User: The target is large ribosomal RNA subunit accumulation protein YceD, from Pseudomonadota.

Target sequence: MFARPFIDSVDFARNGKEMRGEIAVSELSRLADLLAKPDGLLTYKVLGFREEGRDMLEVSLQGVCTLRCQRCLSELEYPVKLVSRLWLLPASKLDEAEEDDEVDAIEAEPRLDVLALIEEELLLGLPFAPRHPEGECAPAANDLKQKVSPFAVLAGLKK

Starting minibinder: QLKKVRYNALKRRAYKGADIIEKEGKTEKEREYLFEQFLKMMEKAGLGEQFREILLKVLEERNQ

Structure prediction before any mutation:
């Protein structure tokens, strides 16, 4: 088994620590139903810093995963490039982040599961209805749409 | 359990979901179907309950 990386989140923020790694998309089990196939590799970085008196983590992801195009229903190679900044707070103070719409917060855990954090950031960054750029594919046949696209089912619900 | 507040990220996704519901949901049944599909997607991240609350609030605000 591969060792899962854990970090002391406040220690990372206060000492400017950095962790880098790679993860195969197939290892992100919560993504399985969103992917057209399990191929792909993501490179991640977690960077601790302080900003305006706040303990912060910056999470960066880049790589490629394969989604299903909601127009043509074939495989869509999707480039991943995401950056998120997270405010670290004790659990008792997490509601302070709800008043600041520009930053989310997570509990300042002394043993933060890095891969779980990466998986959640990716799930929050993927589009609801991924599609090839316009002009690069055509709509699939109606009966195929109804089998593989939730958006194609709308025509069948009009009764 | 109680260890994160992702309302900003979920709010951004809720605005995008509401846009799709309004553009493509021509009947109440179609809007309910889309709503349920977006909930299923966000439940994969373990955020279905928070997302449901936020999306309902966004839809209500737009209906005012």
């Amino acid at each position: 088994m591969f060792a899962r990386p854990f970090i002391d989140s406040v220690d990372f923020a206060r000492n400017g620590k950095e962790m880098r790694g790679e993860i195969a998309v197939s290892e992100l089990s919560r993504l399985a139903d969103l992917l057209a196939k399990p191929d792909g590799l993501l490179t991640y970085k977690v960077l601790g810093f302080r900003e305006e008196g706040r303990d912060m983590l910056e999470v960066s992801l880049q790589g490629v995963c394969t989604l299903r195009c909601q127009r043509c229903l074939s495989e869509l190679e999707y480039p991943v490039k995401l950056v998120s900044r997270l405010w670290l707070l004790p659990a008792s103070k997490l509601d302070e982040a709800e008043e600041d719409d520009e930053v989310d917060a997570i509990e300042a855990e002394p043993r933060l599961d890095v891969l779980a954090l990466i998986e959640e950031e990716l799930l929050l960054g993927l589009p609801f209805a991924p599609r090839h750029p316009e002009g690069e594919c055509a709509p699939a046949a109606n009966d195929l749409k109804q089998k593989v696209s939730p958006f194609a089912v709308l025509a069948g619900l009009k009764k | 359990q109680l260890k994160k507040v992702r309302y900003n990220a979920l709010k951004r996704r809720a605005y995008k979901g509401a846009d799709i519901i309004e553009k493509e949901g021509k009947t109440e049944k179609e809007r309910e179907y889309l709503f349920e599909q977006f909930l299923k997607m966000m439940e994969k991240a373990g955020l279905g309950e928070q997302f449901r609350e936020i999306l309902l609030k966004v839809l209500e605000e737009r209906n005012q």

Model: All structures and binding outcomes here are computed predictions, not measurements.

User: What is the verdict on K4R+G17I?

Model: It is predicted to be detrimental. On the binder's strand, Lys4 rests against target Ile106 and Glu120, whereas Arg4 only grazes Asp95 and Glu98. In the first helix, Ile17 loses glycine's faint contact with target Phe128. The binder shifts and loses backbone hydrogen bonds to target Ala105 and Glu107, though neither change can be blamed alone. The starting design remains the current lead.

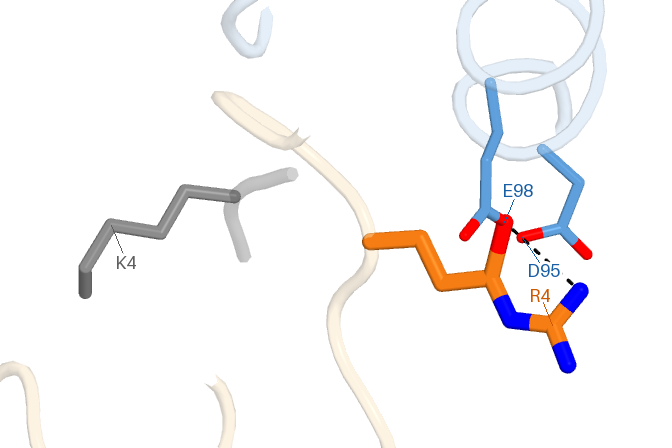
K4R is shown near target Asp95 and Glu98, with the old binder overlaid on the new pose, the old side chain gray, the new one orange and target residues blue. Each close-up shows one of several predicted models, with close polar atoms joined by dashes; the text counts only contacts that most of the models share.

User: Predict the consequence of R13Y+Y33D for target engagement.

Model: Much weaker engagement is expected. In the first helix, Tyr13 keeps arginine's hydrogen bonds to the target backbone at Leu124 and Leu126 and adds one at Leu123. In the second, Asp33 loses tyrosine's contacts with target Pro150, Val153 and Leu157, and the pose moves. A short, charged side chain probably suits that nonpolar patch poorly, although Tyr13 may also contribute.

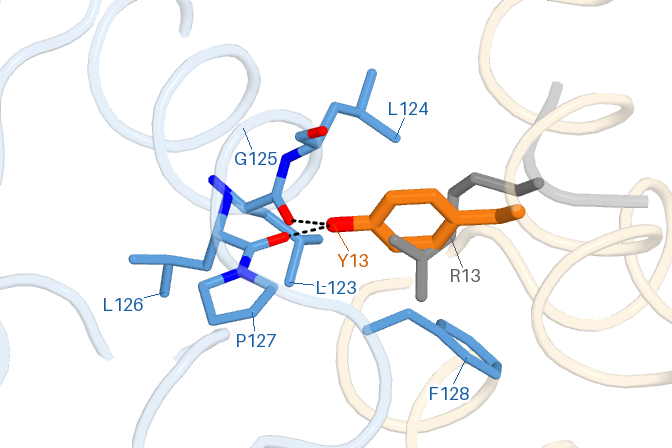
R13Y is shown beside the target stretch from Leu123 to Phe128.

User: Is it true that Y33F+F38Y would leave binding unaffected?

Model: No, predicted binding drops sharply. Both changes lie in the second helix. Phe33 makes no lasting contact, while Tyr38 keeps target Phe128 but loses Phe151. The binder moves and its strand loses backbone bonds. A hydroxyl may be unwelcome between those target rings, but this mutant cannot separate the changes.

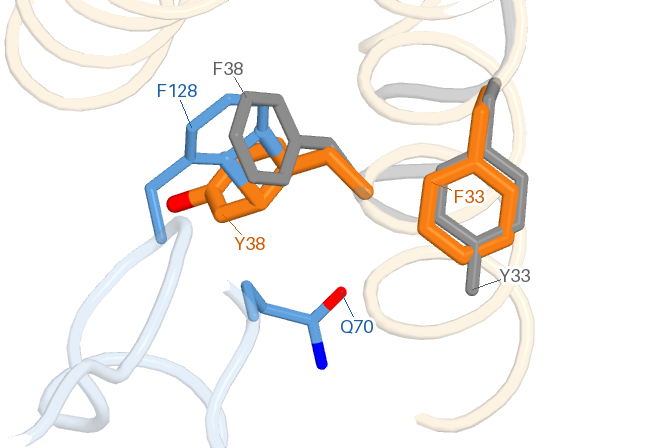
Y33F+F38Y is shown with target Gln70 and Phe128, the old binder overlaid on the new pose.

User: With L47K, does the binder become less sticky toward the target?

Model: No, it is modelled as about equally sticky. Leu47, in the third helix, lies against target Leu124, whereas Lys47 just brushes Glu120. Binder Arg6 picks up target Leu124 and Ile106, perhaps offsetting losses here and at binder Lys3 and Lys4. The change is not kept.

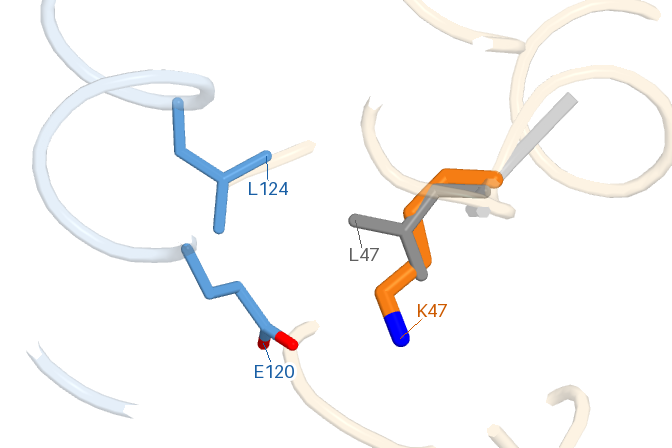
L47K is shown with target Glu120 and Leu124.

User: What is the verdict on K3Y?

Model: Detrimental, by prediction. Lys3, in the loop before the binder's strand, touches target Glu107 and shares a backbone hydrogen bond with it. Tyr3 does neither. Lysine's positive charge may help hold this segment beside the acidic target strand.

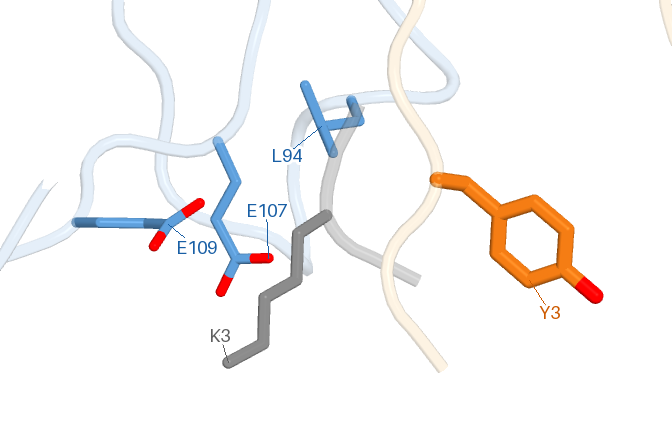
K3Y is shown with target Leu94, Glu107 and Glu109.

User: What would V5I+R6Q do to engagement?

Model: It is predicted to become far weaker. On the binder's strand, Val5 contacts target Leu94 and Ala97 and pairs with the Ala105 backbone, while Arg6 forms salt bridges with target Asp104 and Glu121. The mutant cannot be placed reliably, so its contacts are unknown. Losing arginine's charge is a plausible cause, though the bulkier isoleucine could matter too.

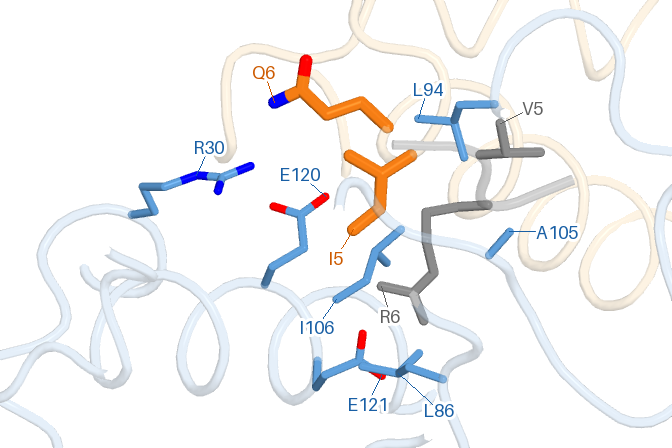
V5I+R6Q is shown with target residues including Leu86, Leu94, Ala105 and Glu121.

User: Would G17M leave binding unaffected?

Model: No, computed binding drops. Met17 reaches from the first helix onto target Phe128, which glycine hardly meets. Binder Arg6 and Asn8 also gain contacts, but Lys3 loses target Glu107 and Lys4 loses target Ile106. Bulk here may disturb how the strand sits, which would also fit the earlier Ile17 mutant.

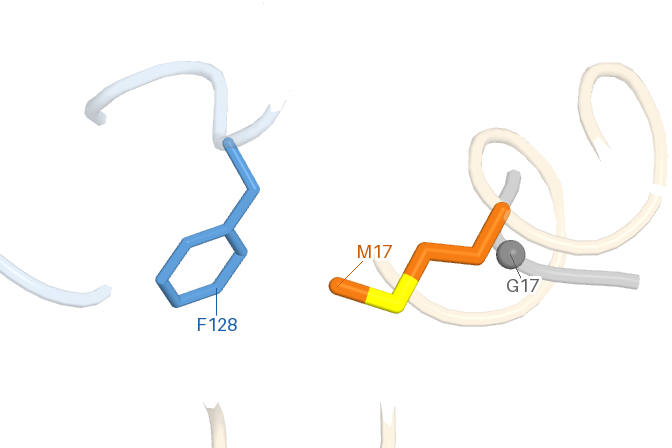
G17M is shown beside target Phe128.

User: Does M41H+L47H make the binder less sticky?

Model: No, it is predicted to be stickier. In the second helix, His41 keeps methionine's contact with target Phe128 and adds a hydrogen bond to the Leu123 backbone. His47 trades target Leu124 for a hydrogen bond with Glu120. Histidine can both pack and bond, so either change could be responsible. This mutant becomes the current lead.

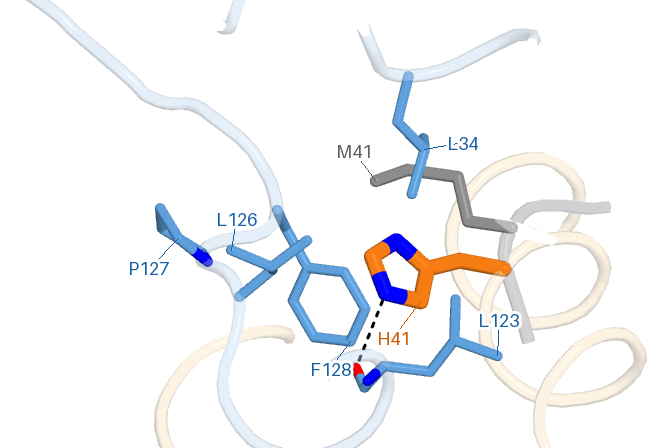
M41H is shown with target Leu34, Leu123, Leu126, Pro127 and Phe128.

User: What is the verdict on H47L?

Model: Beneficial, according to the predictions. The restored Leu47 leaves target Glu120 for Leu124, and binder Lys3 regains its backbone bond with target Glu107. Since lysine is also tolerated at 47, nonpolar packing alone hardly explains the gain. This becomes the current lead and differs from the start only by M41H, which isolates His41 as helpful.

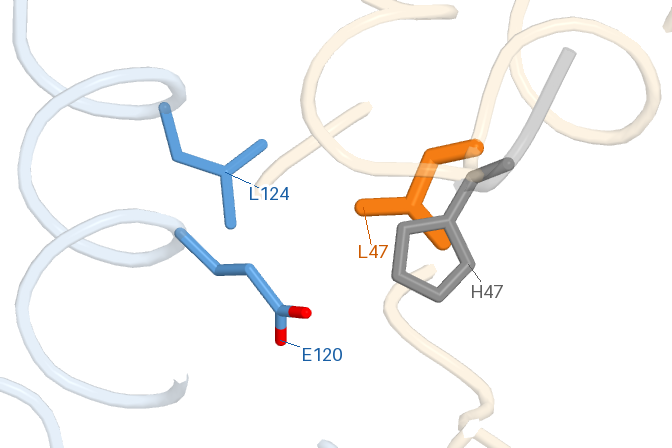
H47L is shown with target Glu120 and Leu124.

User: Predict how K4L+F35Y affects engagement.

Model: Far weaker engagement is expected. In the current lead, Lys4 touches target Ile106 and forms a salt bridge with Glu120. Leu4 loses both, and the binder shifts. Position 35, in the second helix, has no stable target contact with either ring. The lost charge may matter, but so might an effect of Tyr35 on the binder's fold.

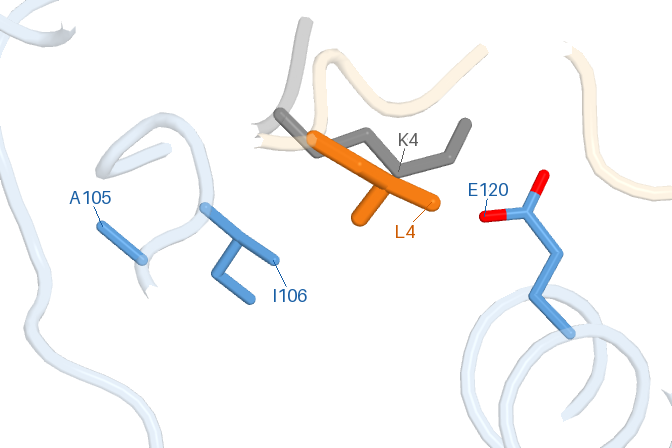
K4L is shown with target Ala105, Ile106 and Glu120.

User: Is binding unaffected by E30Q+I54T?

Model: No, predicted binding rises. Glu30, in the second helix, has no lasting contact in the current lead, whereas Gln30 lies against target Leu154 and Leu157 and hydrogen-bonds to their backbones. Its amide can donate bonds that glutamate cannot. Nearby, binder Thr27 also bonds to target Leu157. In the third helix, Thr54 loses isoleucine's faint touch on target Glu99. Gln30 looks the likelier contributor, but neither is isolated, and both enter the current lead.

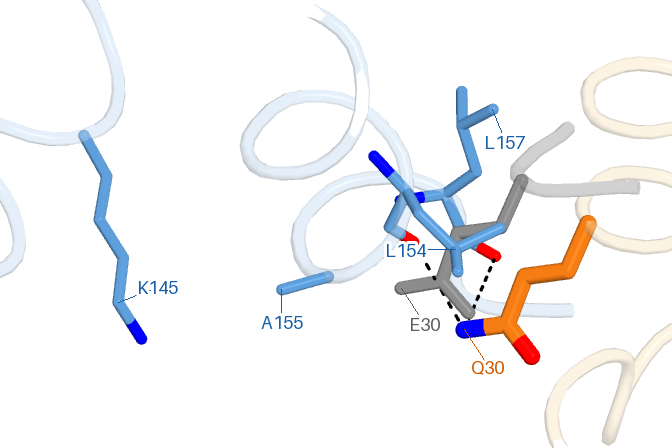
E30Q is shown with target Lys145, Leu154, Ala155 and Leu157.

User: Is the R6W+Y7K mutant less sticky?

Model: Yes, it is modelled as much less sticky. Trp6 still touches target Leu86 and Asp104 but cannot form arginine's salt bridges with Asp104 and Glu121. Lys7, opening the first helix, gives up tyrosine's contacts with target Glu102 and Val103 for Glu98 and a salt bridge with Asp101. Together with the Gln6 mutant, this suggests that position 6 needs its charge, though both carry a second change.

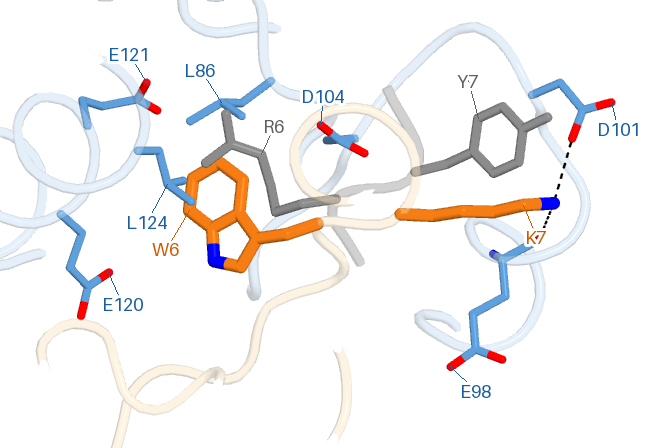
R6W+Y7K is shown with target residues including Glu98, Asp101, Asp104 and Glu121.

User: What is the verdict on Y33F alone?

Model: It is predicted to be neutral. Phe33 loses the hydrogen bond to the backbone of target Pro150, but still covers Pro150, Val153 and Leu157 and adds Phe151. The ring appears sufficient, which casts suspicion on F38Y in the earlier pair, albeit in a different background. The current lead keeps Tyr33.

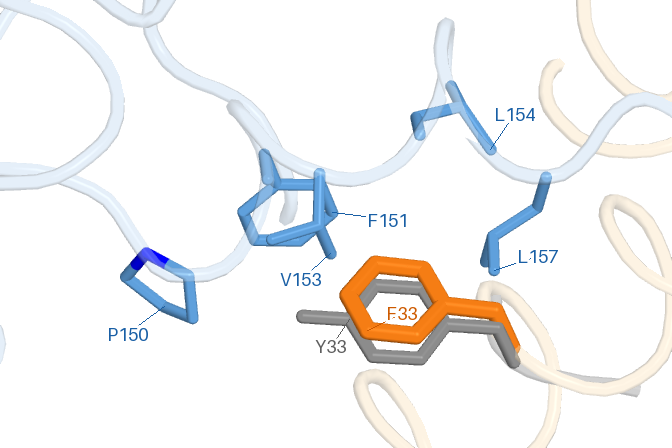
Y33F is shown with target Pro150, Phe151, Val153, Leu154 and Leu157.

User: What consequence would L34K+A45G have for engagement?

Model: Predicted engagement is much weaker. In the second helix, Leu34 meets target Phe151 and Leu154, and Lys34 loses both. Further along, Ala45 sits against target Leu123 and Leu124, while Gly45 only skims Arg30, Glu120 and Leu123. The pose shifts. Charge at a nonpolar patch and a helix loosened by glycine are both plausible causes.

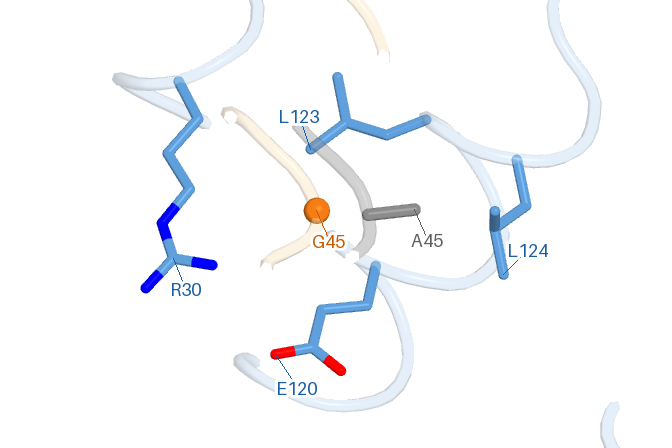
A45G is shown with target Arg30, Glu120, Leu123 and Leu124.

User: Is it true that M42A would leave binding as it is?

Model: No, computed binding falls steeply. Met42, in the second helix, contacts target Leu124 and Phe128, and Ala42 reaches neither. The binder moves, losing contacts at its Val5, Tyr7 and Arg12. The long nonpolar side chain probably fills space that steadies the whole interface.

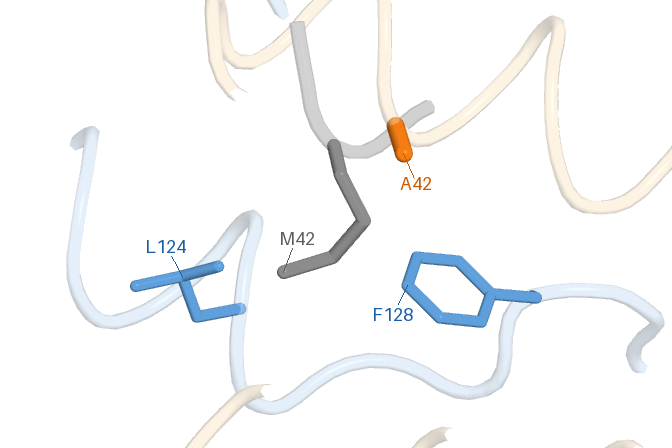
M42A is shown with target Leu124 and Phe128.

User: With Q1H+Q30F, does the binder become less sticky?

Model: No, it is expected to be about equally sticky. Neither residue at the binder's N-terminus makes a stable contact. Phe30 lacks glutamine's hydrogen bonds but lies against target Leu154 and Ala155, so packing may substitute for them. The current lead stands.

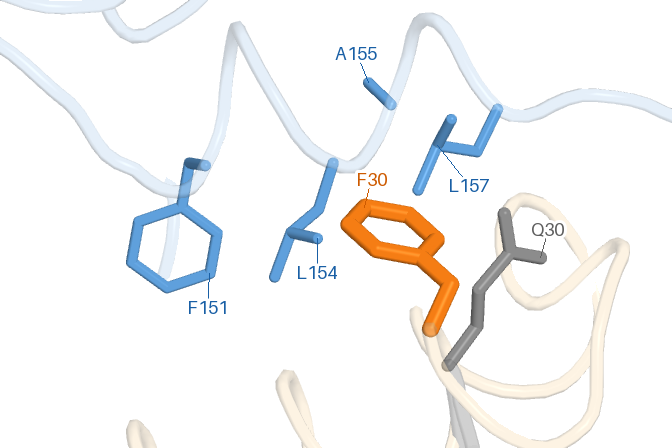
Q30F is shown with target Phe151, Leu154, Ala155 and Leu157.

User: Which design ranks best overall?

Model: The one carrying E30Q+M41H+I54T, which is predicted to bind far better than the start.

Its sequence: QLKKVRYNALKRRAYKGADIIEKEGKTEKQREYLFEQFLKHMEKAGLGEQFRETLLKVLEERNQ

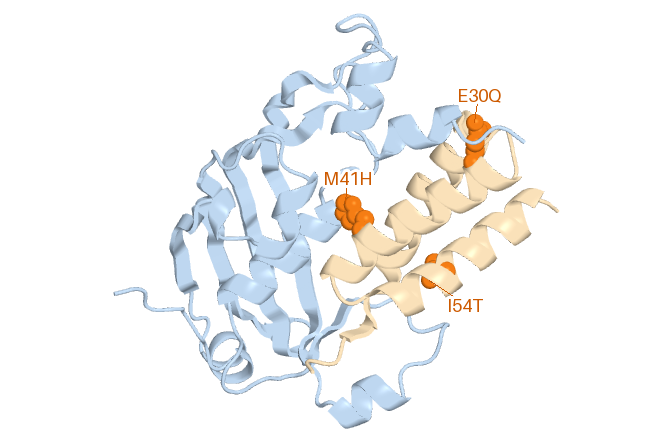
The whole complex is shown with the target pale blue, the binder pale orange and the side chains of E30Q+M41H+I54T as orange spheres.

User: What does this target want from a binder?

Model: The predictions favor a positively charged strand segment that pairs with the target backbone at Ala105 and Glu107. Binder Lys3, Lys4 and Arg6 meet target Asp95, Glu120, Asp104 and Glu121 there.

They also favor nonpolar cover for target Leu124, Phe128 and Phe151, supplied by binder Leu34, Phe38, Ala45 and, on the clearest evidence, Met42. Histidine at binder position 41 combines packing with a bond to the target backbone. Near target Pro150 to Leu157, tyrosine or phenylalanine suits binder position 33, and glutamine or phenylalanine suits 30. At 47, leucine ranks above histidine and about level with lysine.

They argue against tyrosine at 3, bulk at 17 and shortening Met42. With less certainty, because these changes come in pairs, they also disfavor removing charge at 4 or 6, adding it at 33 or 34, tyrosine at 38 and glycine at 45.